The starting design is a 65-residue helical minibinder, modelled against the regulator of nucleoside diphosphate kinase from Cyclobacterium.

Target sequence: MIPLIKTSDADAIFSTINELTPEEKTKEVRQLVSEIQHAKKVTDASMPRKVIQLNSYFEAKFEKNEQLIAMTLVLPKAADLEANRLSLFSPLGVALIGYKEGDRVEWPLPVGRRIIQILKVKNPETVPAS

Starting binder: NHRVDNALAVWMLIPDPELREKAAKLVIAFAEEMERMEREGKSEEALEKAHQEVMRKLKKLAKAQ

This is the structural model for those sequences.
């Protein structure tokens, strides 16, 4: 599975990463850079509707677990867990960006690999210029 | 183990690398504790008590940002 990243998101993400100190460039940030570099880049107009992107609301769960995770994916400066705004630089954000509703994403975690199921994705509707 | 996955779910939300490393150590220790307690035949009440304690610690770390 190759993740899809729209070009405006890639630009915003790399701009944010370029502001980080070396200490802030964690394994997860380096993984995110690798994921974006290998992702299929698409224009904003061509981005499929059910793909997790910046400002997506998503619902996910671990395979064989009933606990629902429901968040909106944002850049770090907009993050607020009490408002369910999840930083892209979190392990969950890095694991899921660019994948679509219905995908099953395997990711290495501190206690082994887990499969995360993406159950729902809602994105802001893009209105073409008229 | 659903309890370990619940703890992982909190860890997965933490963007700060220092807090995330502290949380990872808690999750790893908790996973080892759950395995030991299950081997020893501990009650569901004991397992749930340990689960709630680790969740309290993890949520405190997630809010420390």
């Amino acid at each position: 599975m190759i993740p899809l990243i729209k070009t405006s998101d890639a630009d915003a993400i790399f701009s944010t990463i370029n502001e980080l100190t070396p200490e802030e460039k964690t394994k997860e940030v380096r993984q995110l850079v690798s994921e974006i570099q290998h992702a299929k880049k698409v224009t904003d107009a061509s981005m499929p509707r059910k793909v997790i992107q910046l400002n997506s609301y998503f619902e996910a769960k671990f395979e064989k677990n009933e606990q629902l995770i429901a968040m909106t994916l944002v850049l770090p400066k907009a993050a607020d867990l009490e408002a369910n705004r999840l930083s892209l630089f979190s392990p969950l954000g890095v694991a899921l960006i660019g994948y679509k509703e219905g995908d099953r994403v395997e990711w290495p975690l501190p206690v082994g690999r887990r499969i995360i199921q993406i159950l729902k994705v809602k994105n802001p509707e893009t209105v073409p210029a008229s | 183990n659903h309890r370990v996955d619940n703890a992982l779910a909190v860890w997965m939300l933490i963007p700060d690398p220092e807090l995330r490393e502290k949380a990872a150590k808690l999750v790893i220790a908790f996973a080892e504790e759950m395995e030991r307690m299950e081997r020893e035949g501990k009650s569901e009440e004991a397992l749930e008590k340990a689960h709630q304690e680790v969740m309290r610690k993890l949520k405190k770390l997630a809010k420390a940002q």

The binder's first helix makes most of the contacts. Its Leu8, Trp11 and Met12 cover a nonpolar target patch around Phe62, Pro91 and Leu109, while its Asp5 forms a salt bridge with target Arg114. The second helix lies across the target's Pro110 and Val111. All structures and outcomes here are computed predictions, untested by experiment. Each variant is built from the best design so far, called the parent, and compared with it.

Where lysine 63 to asparagine is introduced, the binder's predicted affinity is preserved. The lysine, on the third helix, only grazes target Glu82, and asparagine makes no lasting contact, so there seems to be little to lose. The parent stays.

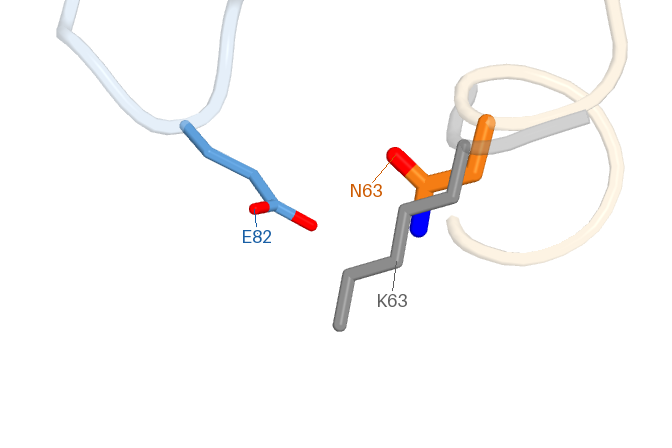
Lysine 63 to asparagine near target Glu82, with the old side chain gray, the new one orange and the target's residues blue. Each close-up shows one of several predicted models, with close polar atoms joined by dashes; the text goes by what most predictions agree on, which may be fewer bonds.

If leucine 8 to glutamate is engineered into the binder, the target is predicted to find it a tighter partner. Glutamate gives up leucine's contact with target Phe62 but still lies against Leu109 and Val111, adding a hydrogen bond to the Val111 backbone and a salt bridge with Arg114. Those polar partners probably make a charge worthwhile at the edge of a greasy patch. This variant becomes the parent.

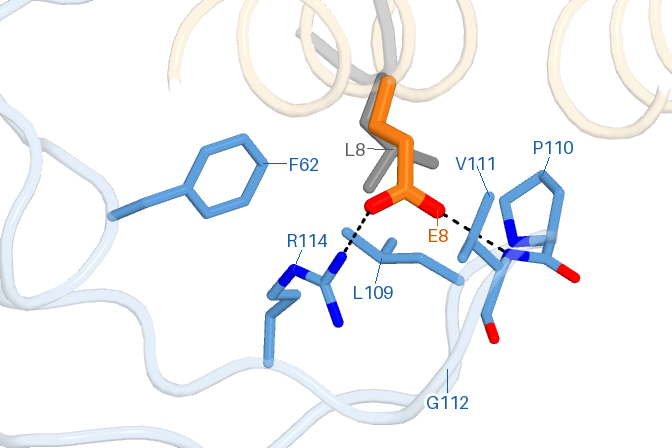
Leucine 8 to glutamate among target Phe62, Leu109, Val111 and Arg114.

As far as modelled binding goes, proline 17 to alanine is neutral. Either residue touches target Thr26 from the start of the second helix, suggesting that the ring is dispensable. Proline is kept.

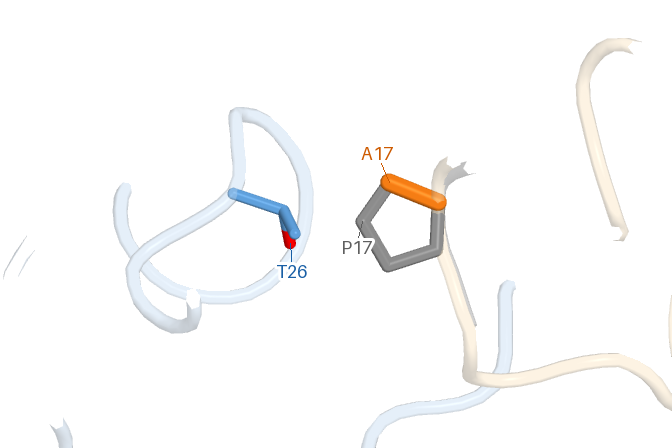
Proline 17 to alanine beside target Thr26.

A quick look at alanine 31 to methionine: it seems to hurt predicted binding, and is dropped. Both side chains rest on target Val111, so the contacts don't explain the loss, though this spot on the second helix may have little room.

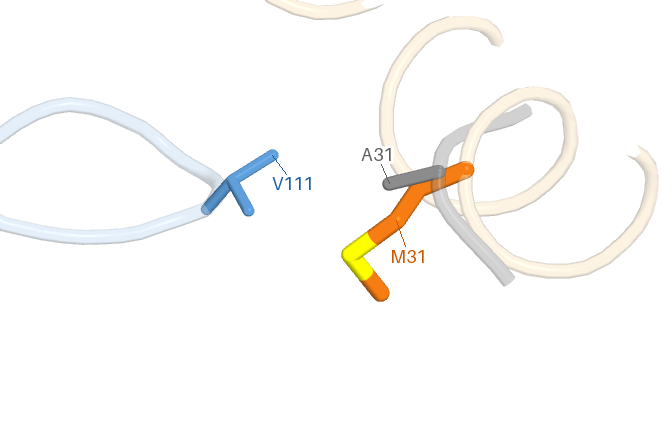
Alanine 31 to methionine beside target Val111.

The thing to know about isoleucine 28 to leucine is that it leaves the predicted interaction alone. Leucine keeps the second helix against target Pro110 and also reaches Val111, but the extra contact brings no clear benefit. Isoleucine stays.

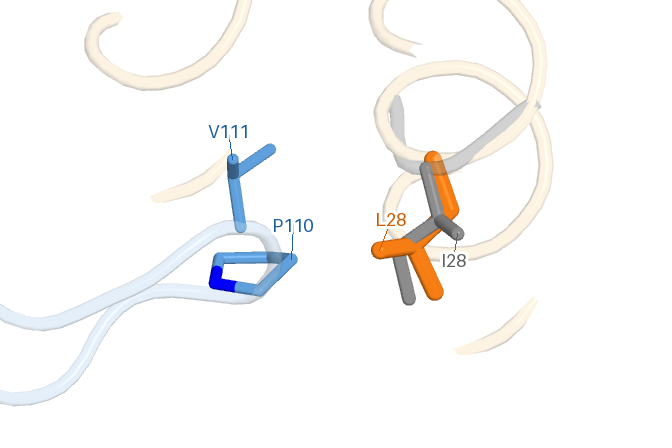
Isoleucine 28 to leucine with target Pro110 and Val111.

Where glutamate 8 to aspartate, alanine 24 to arginine and valine 27 to leucine are combined, predicted affinity plunges, and the variant is discarded. The binder can no longer be placed reliably. The shorter aspartate may miss glutamate's polar partners, or the larger second-helix residues may crowd target Pro110, but their effects can't be separated.

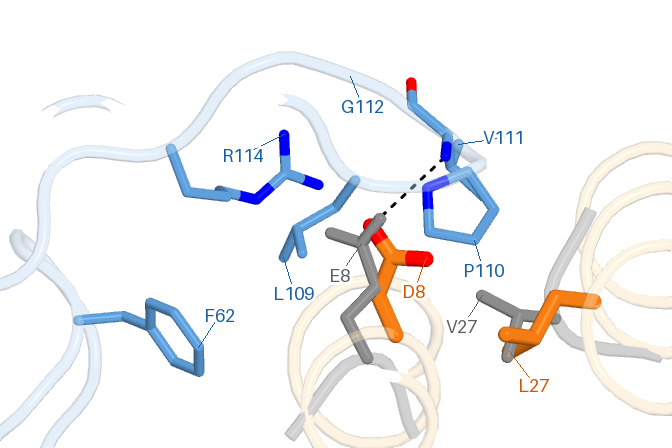
Glutamate 8 to aspartate and valine 27 to leucine near target Pro110, Val111 and Arg114.

If proline 15 to alanine is built in, the target is expected to find the binder a tighter partner. In the loop after the first helix, the parent's proline touches target Ser87 and Phe89, whereas alanine meets Phe89 and Ser90. Removing the rigid ring may let the loop settle more comfortably. The mutation is carried forward alongside binder Glu8.

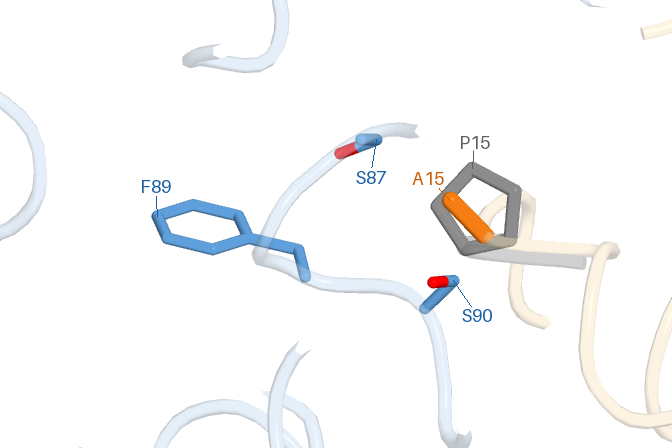
Proline 15 to alanine with target Ser87, Phe89 and Ser90.

For predicted binding, the combination of alanine 9 to leucine, methionine 12 to isoleucine and isoleucine 14 to leucine is severely detrimental. It yields no trustworthy binding geometry, and the parent stands. Binder Ala9 had touched target Ile69, and binder Ile14 had hardly engaged. Binder Met12, however, had nestled among target Phe62, Leu92, Leu109 and Ile116, with a backbone hydrogen bond to Leu92. A branched isoleucine could fit poorly there, although no variant tests it alone.

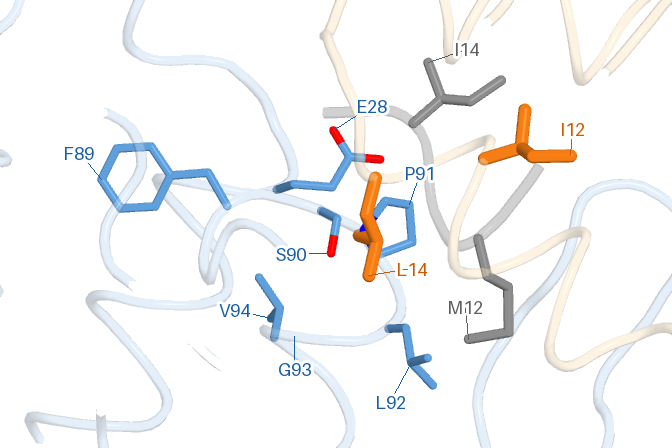
Methionine 12 to isoleucine and isoleucine 14 to leucine, laid onto the parent's pose, near target Ser90, Pro91 and Leu92.

A quick look at glutamate 8 to leucine, tryptophan 11 to tyrosine and arginine 20 to leucine: together they seem to help predicted binding, and all three enter the parent. Binder Leu8 returns to nonpolar packing, giving up the hydrogen bond and salt bridge. Tyrosine keeps tryptophan's contacts with target Pro91 and Pro110 but not Leu109. Binder Leu20 still lies against target Glu28 and Pro91, without arginine's salt bridge, and binder Val27 now meets target Val111. A better overall fit may outweigh the lost polar bonds, but no single mutation can take the credit.

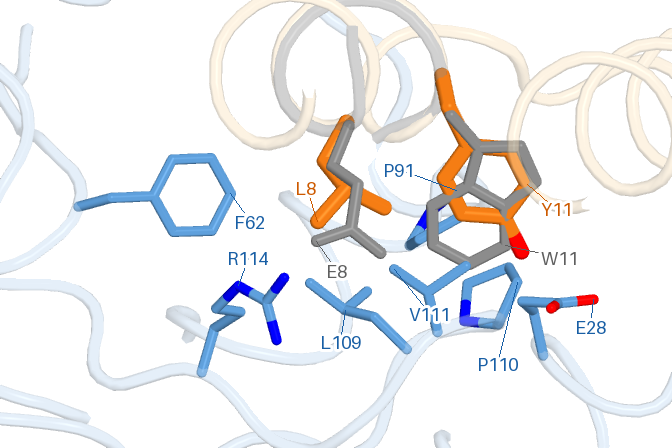
Glutamate 8 to leucine and tryptophan 11 to tyrosine among target Phe62, Pro91, Pro110 and Arg114.

The thing to know about alanine 9 to leucine on its own is that the modelled interaction hardly changes, so alanine stays. In this parent alanine only brushes target Phe62 and Ile69, while leucine contacts both, plus Gln67. That tolerance suggests leucine was not the main trouble when it accompanied the mutations at binder positions 12 and 14.

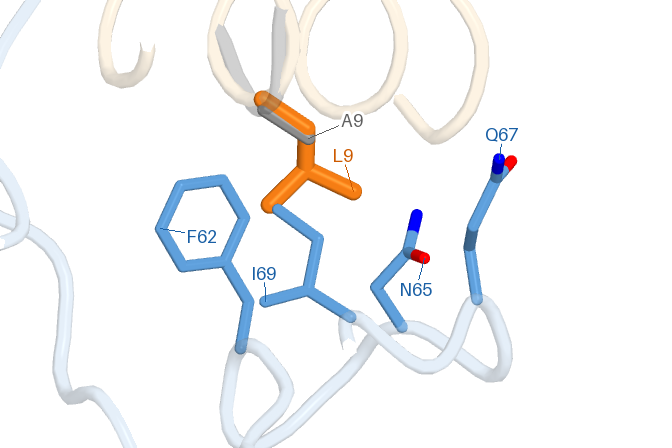
Alanine 9 to leucine with target Phe62, Gln67 and Ile69.

Where tyrosine 11 to alanine, isoleucine 28 to leucine and lysine 63 to phenylalanine are made together, predicted affinity falls, and none is kept. Alanine loses tyrosine's hold on target Pro91 and Pro110, leucine only skims Pro110 and Val111, and phenylalanine gains Leu81 and Glu82. Since the leucine was neutral earlier, the missing tyrosine ring is a plausible but unproven cause.

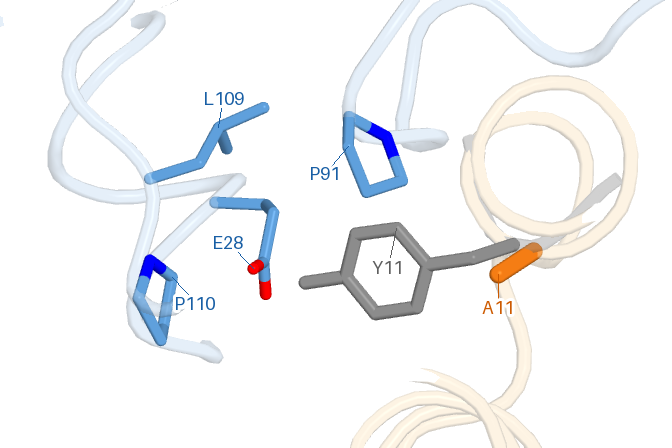
Tyrosine 11 to alanine near target Pro91 and Pro110.

If aspartate 5 to glycine, leucine 8 to phenylalanine and alanine 31 to lysine are engineered in, the target is predicted to find a far looser partner. Glycine forfeits the salt bridge to target Arg114. Phenylalanine meets target Phe62 and Gln67 but leaves Leu109, Val111 and Arg114, and lysine loses alanine's contact with Val111. The binder appears to shift away from that target loop, perhaps through some mix of lost charge pairing, added bulk and a floppier helix. The parent is retained.

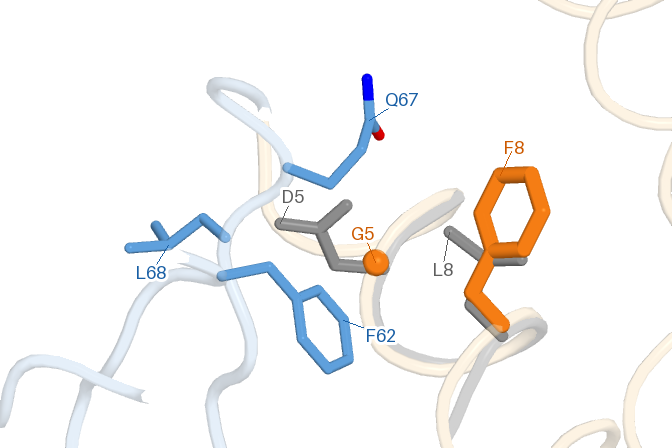
Leucine 8 to phenylalanine and aspartate 5 to glycine, with the parent laid onto the new pose, near target Phe62, Gln67 and Leu68.

As far as computed binding goes, the set of asparagine 6 to aspartate, alanine 9 to methionine and tyrosine 11 to phenylalanine is neutral, and is not adopted. Aspartate preserves a hydrogen bond to target Asn65, methionine reaches Phe62 and Ile69, and phenylalanine holds the same two prolines as tyrosine. The ring seems to matter more than its hydroxyl.

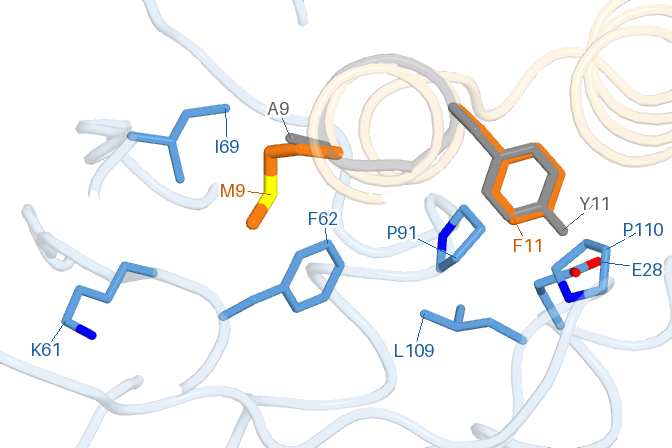
Tyrosine 11 to phenylalanine and alanine 9 to methionine with target Phe62, Ile69, Pro91 and Pro110.

A quick look at leucine 13 to methionine: it seems neutral for predicted binding. From the end of the first helix, both reach target Met71, Leu81 and Leu86, and methionine adds Ile69. Either greasy side chain apparently suits this patch, and leucine remains.

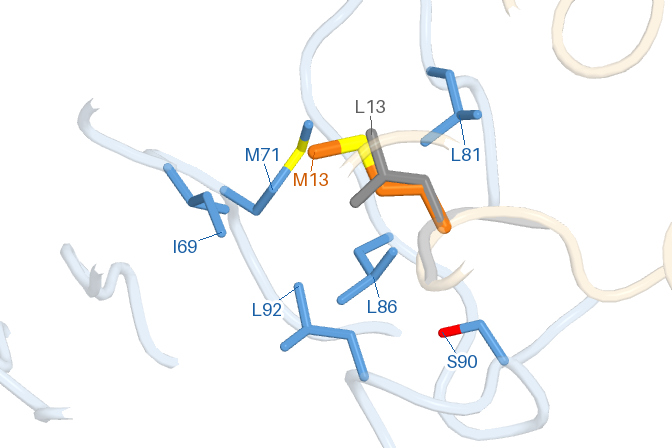
Leucine 13 to methionine among target Ile69, Met71, Leu81 and Leu86.

The thing to know about tyrosine 11 to arginine is that it greatly weakens the predicted interaction. Arginine scarcely reaches target Glu28 and Pro91, and loses Pro110. Aromatic faces stack well against proline rings, and a flexible, charged chain is probably a poor substitute. Tyrosine stays.

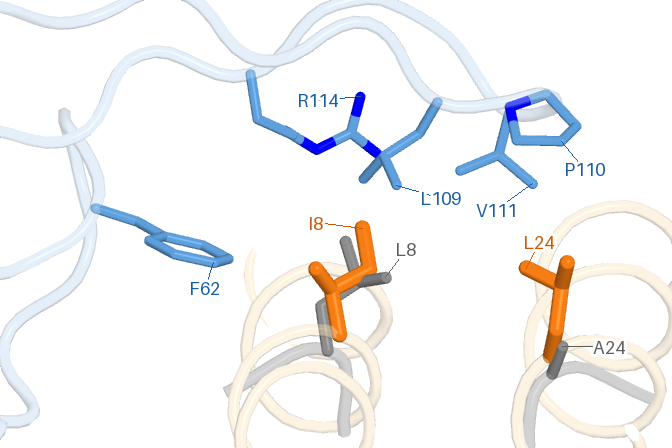
Leucine 8 to isoleucine and alanine 24 to leucine near target Phe62, Leu109, Pro110 and Val111.

Just before that arginine variant in the run comes the combination of leucine 8 to isoleucine, alanine 24 to leucine and glutamine 65 to aspartate. Where these are made, predicted affinity drops, and the parent stands. Isoleucine misses target Val111, the new leucine presses on Pro110, and the terminal aspartate loses a faint contact with Leu81. Binder Tyr11 also comes off target Pro110, hinting that the altered shapes disturb neighbouring packing.

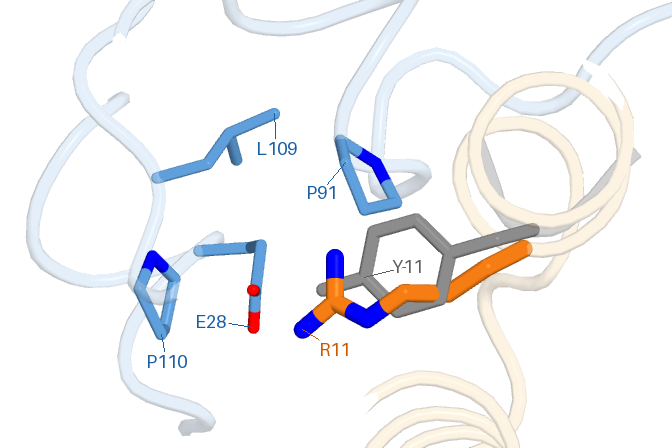
Tyrosine 11 to arginine near target Glu28, Pro91 and Pro110.

If alanine 9 to glutamate is introduced, the target is expected to find an essentially unchanged partner. Glutamate extends to target Phe62, Gln67 and Ile69 and hydrogen bonds to Asn65. As with leucine here, more contact than alanine offers brings no clear gain, and the parent is kept.

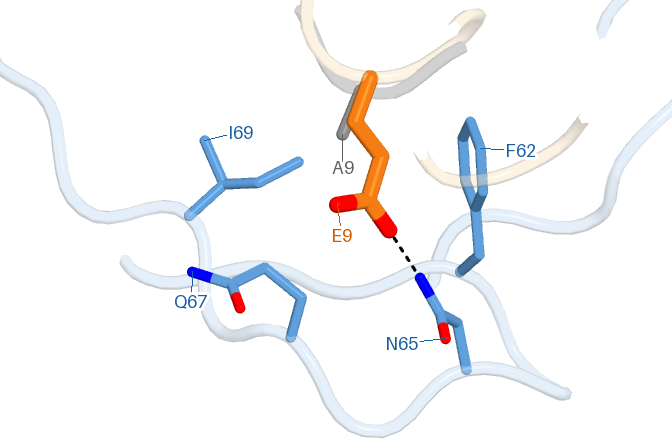
Alanine 9 to glutamate with target Phe62, Asn65, Gln67 and Ile69.

The best design, predicted to bind far better than the start and with a confidently modelled interface, carries tryptophan 11 to tyrosine, proline 15 to alanine and arginine 20 to leucine.

Final binder: NHRVDNALAVYMLIADPELLEKAAKLVIAFAEEMERMEREGKSEEALEKAHQEVMRKLKKLAKAQ

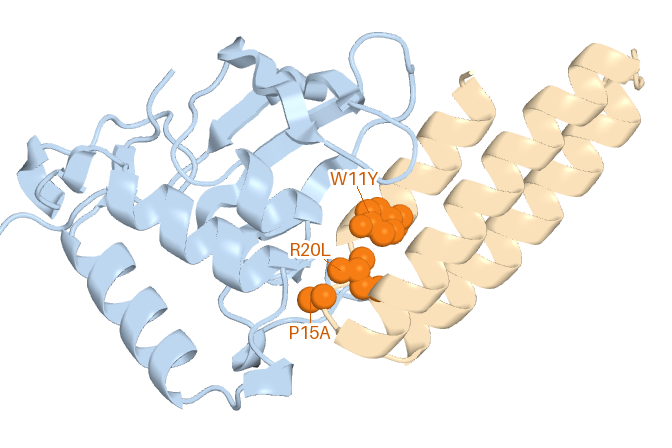
The final complex, with the target pale blue, the binder pale orange and side chains that differ from the start as orange spheres.

The predictions favor a binder with a largely nonpolar centre: an aromatic ring at position 11 against target Pro91 and Pro110, methionine at 12 beside target Phe62 and Leu92, and leucine or methionine at 13. They favor alanine over proline at binder position 15. Position 8 depends on context, with glutamate preferred in the starting design and leucine serving well alongside binder Tyr11 and Leu20. At the rim, the best design keeps binder Asp5 paired with target Arg114 and binder Asn6 with target Asn65, while binder position 9 accepts varied side chains. The changes to avoid are arginine at binder position 11 and methionine at 31 and, less certainly because they came in combinations, alanine at 11, isoleucine at 12, larger residues at 24, and aspartate, phenylalanine or isoleucine at 8.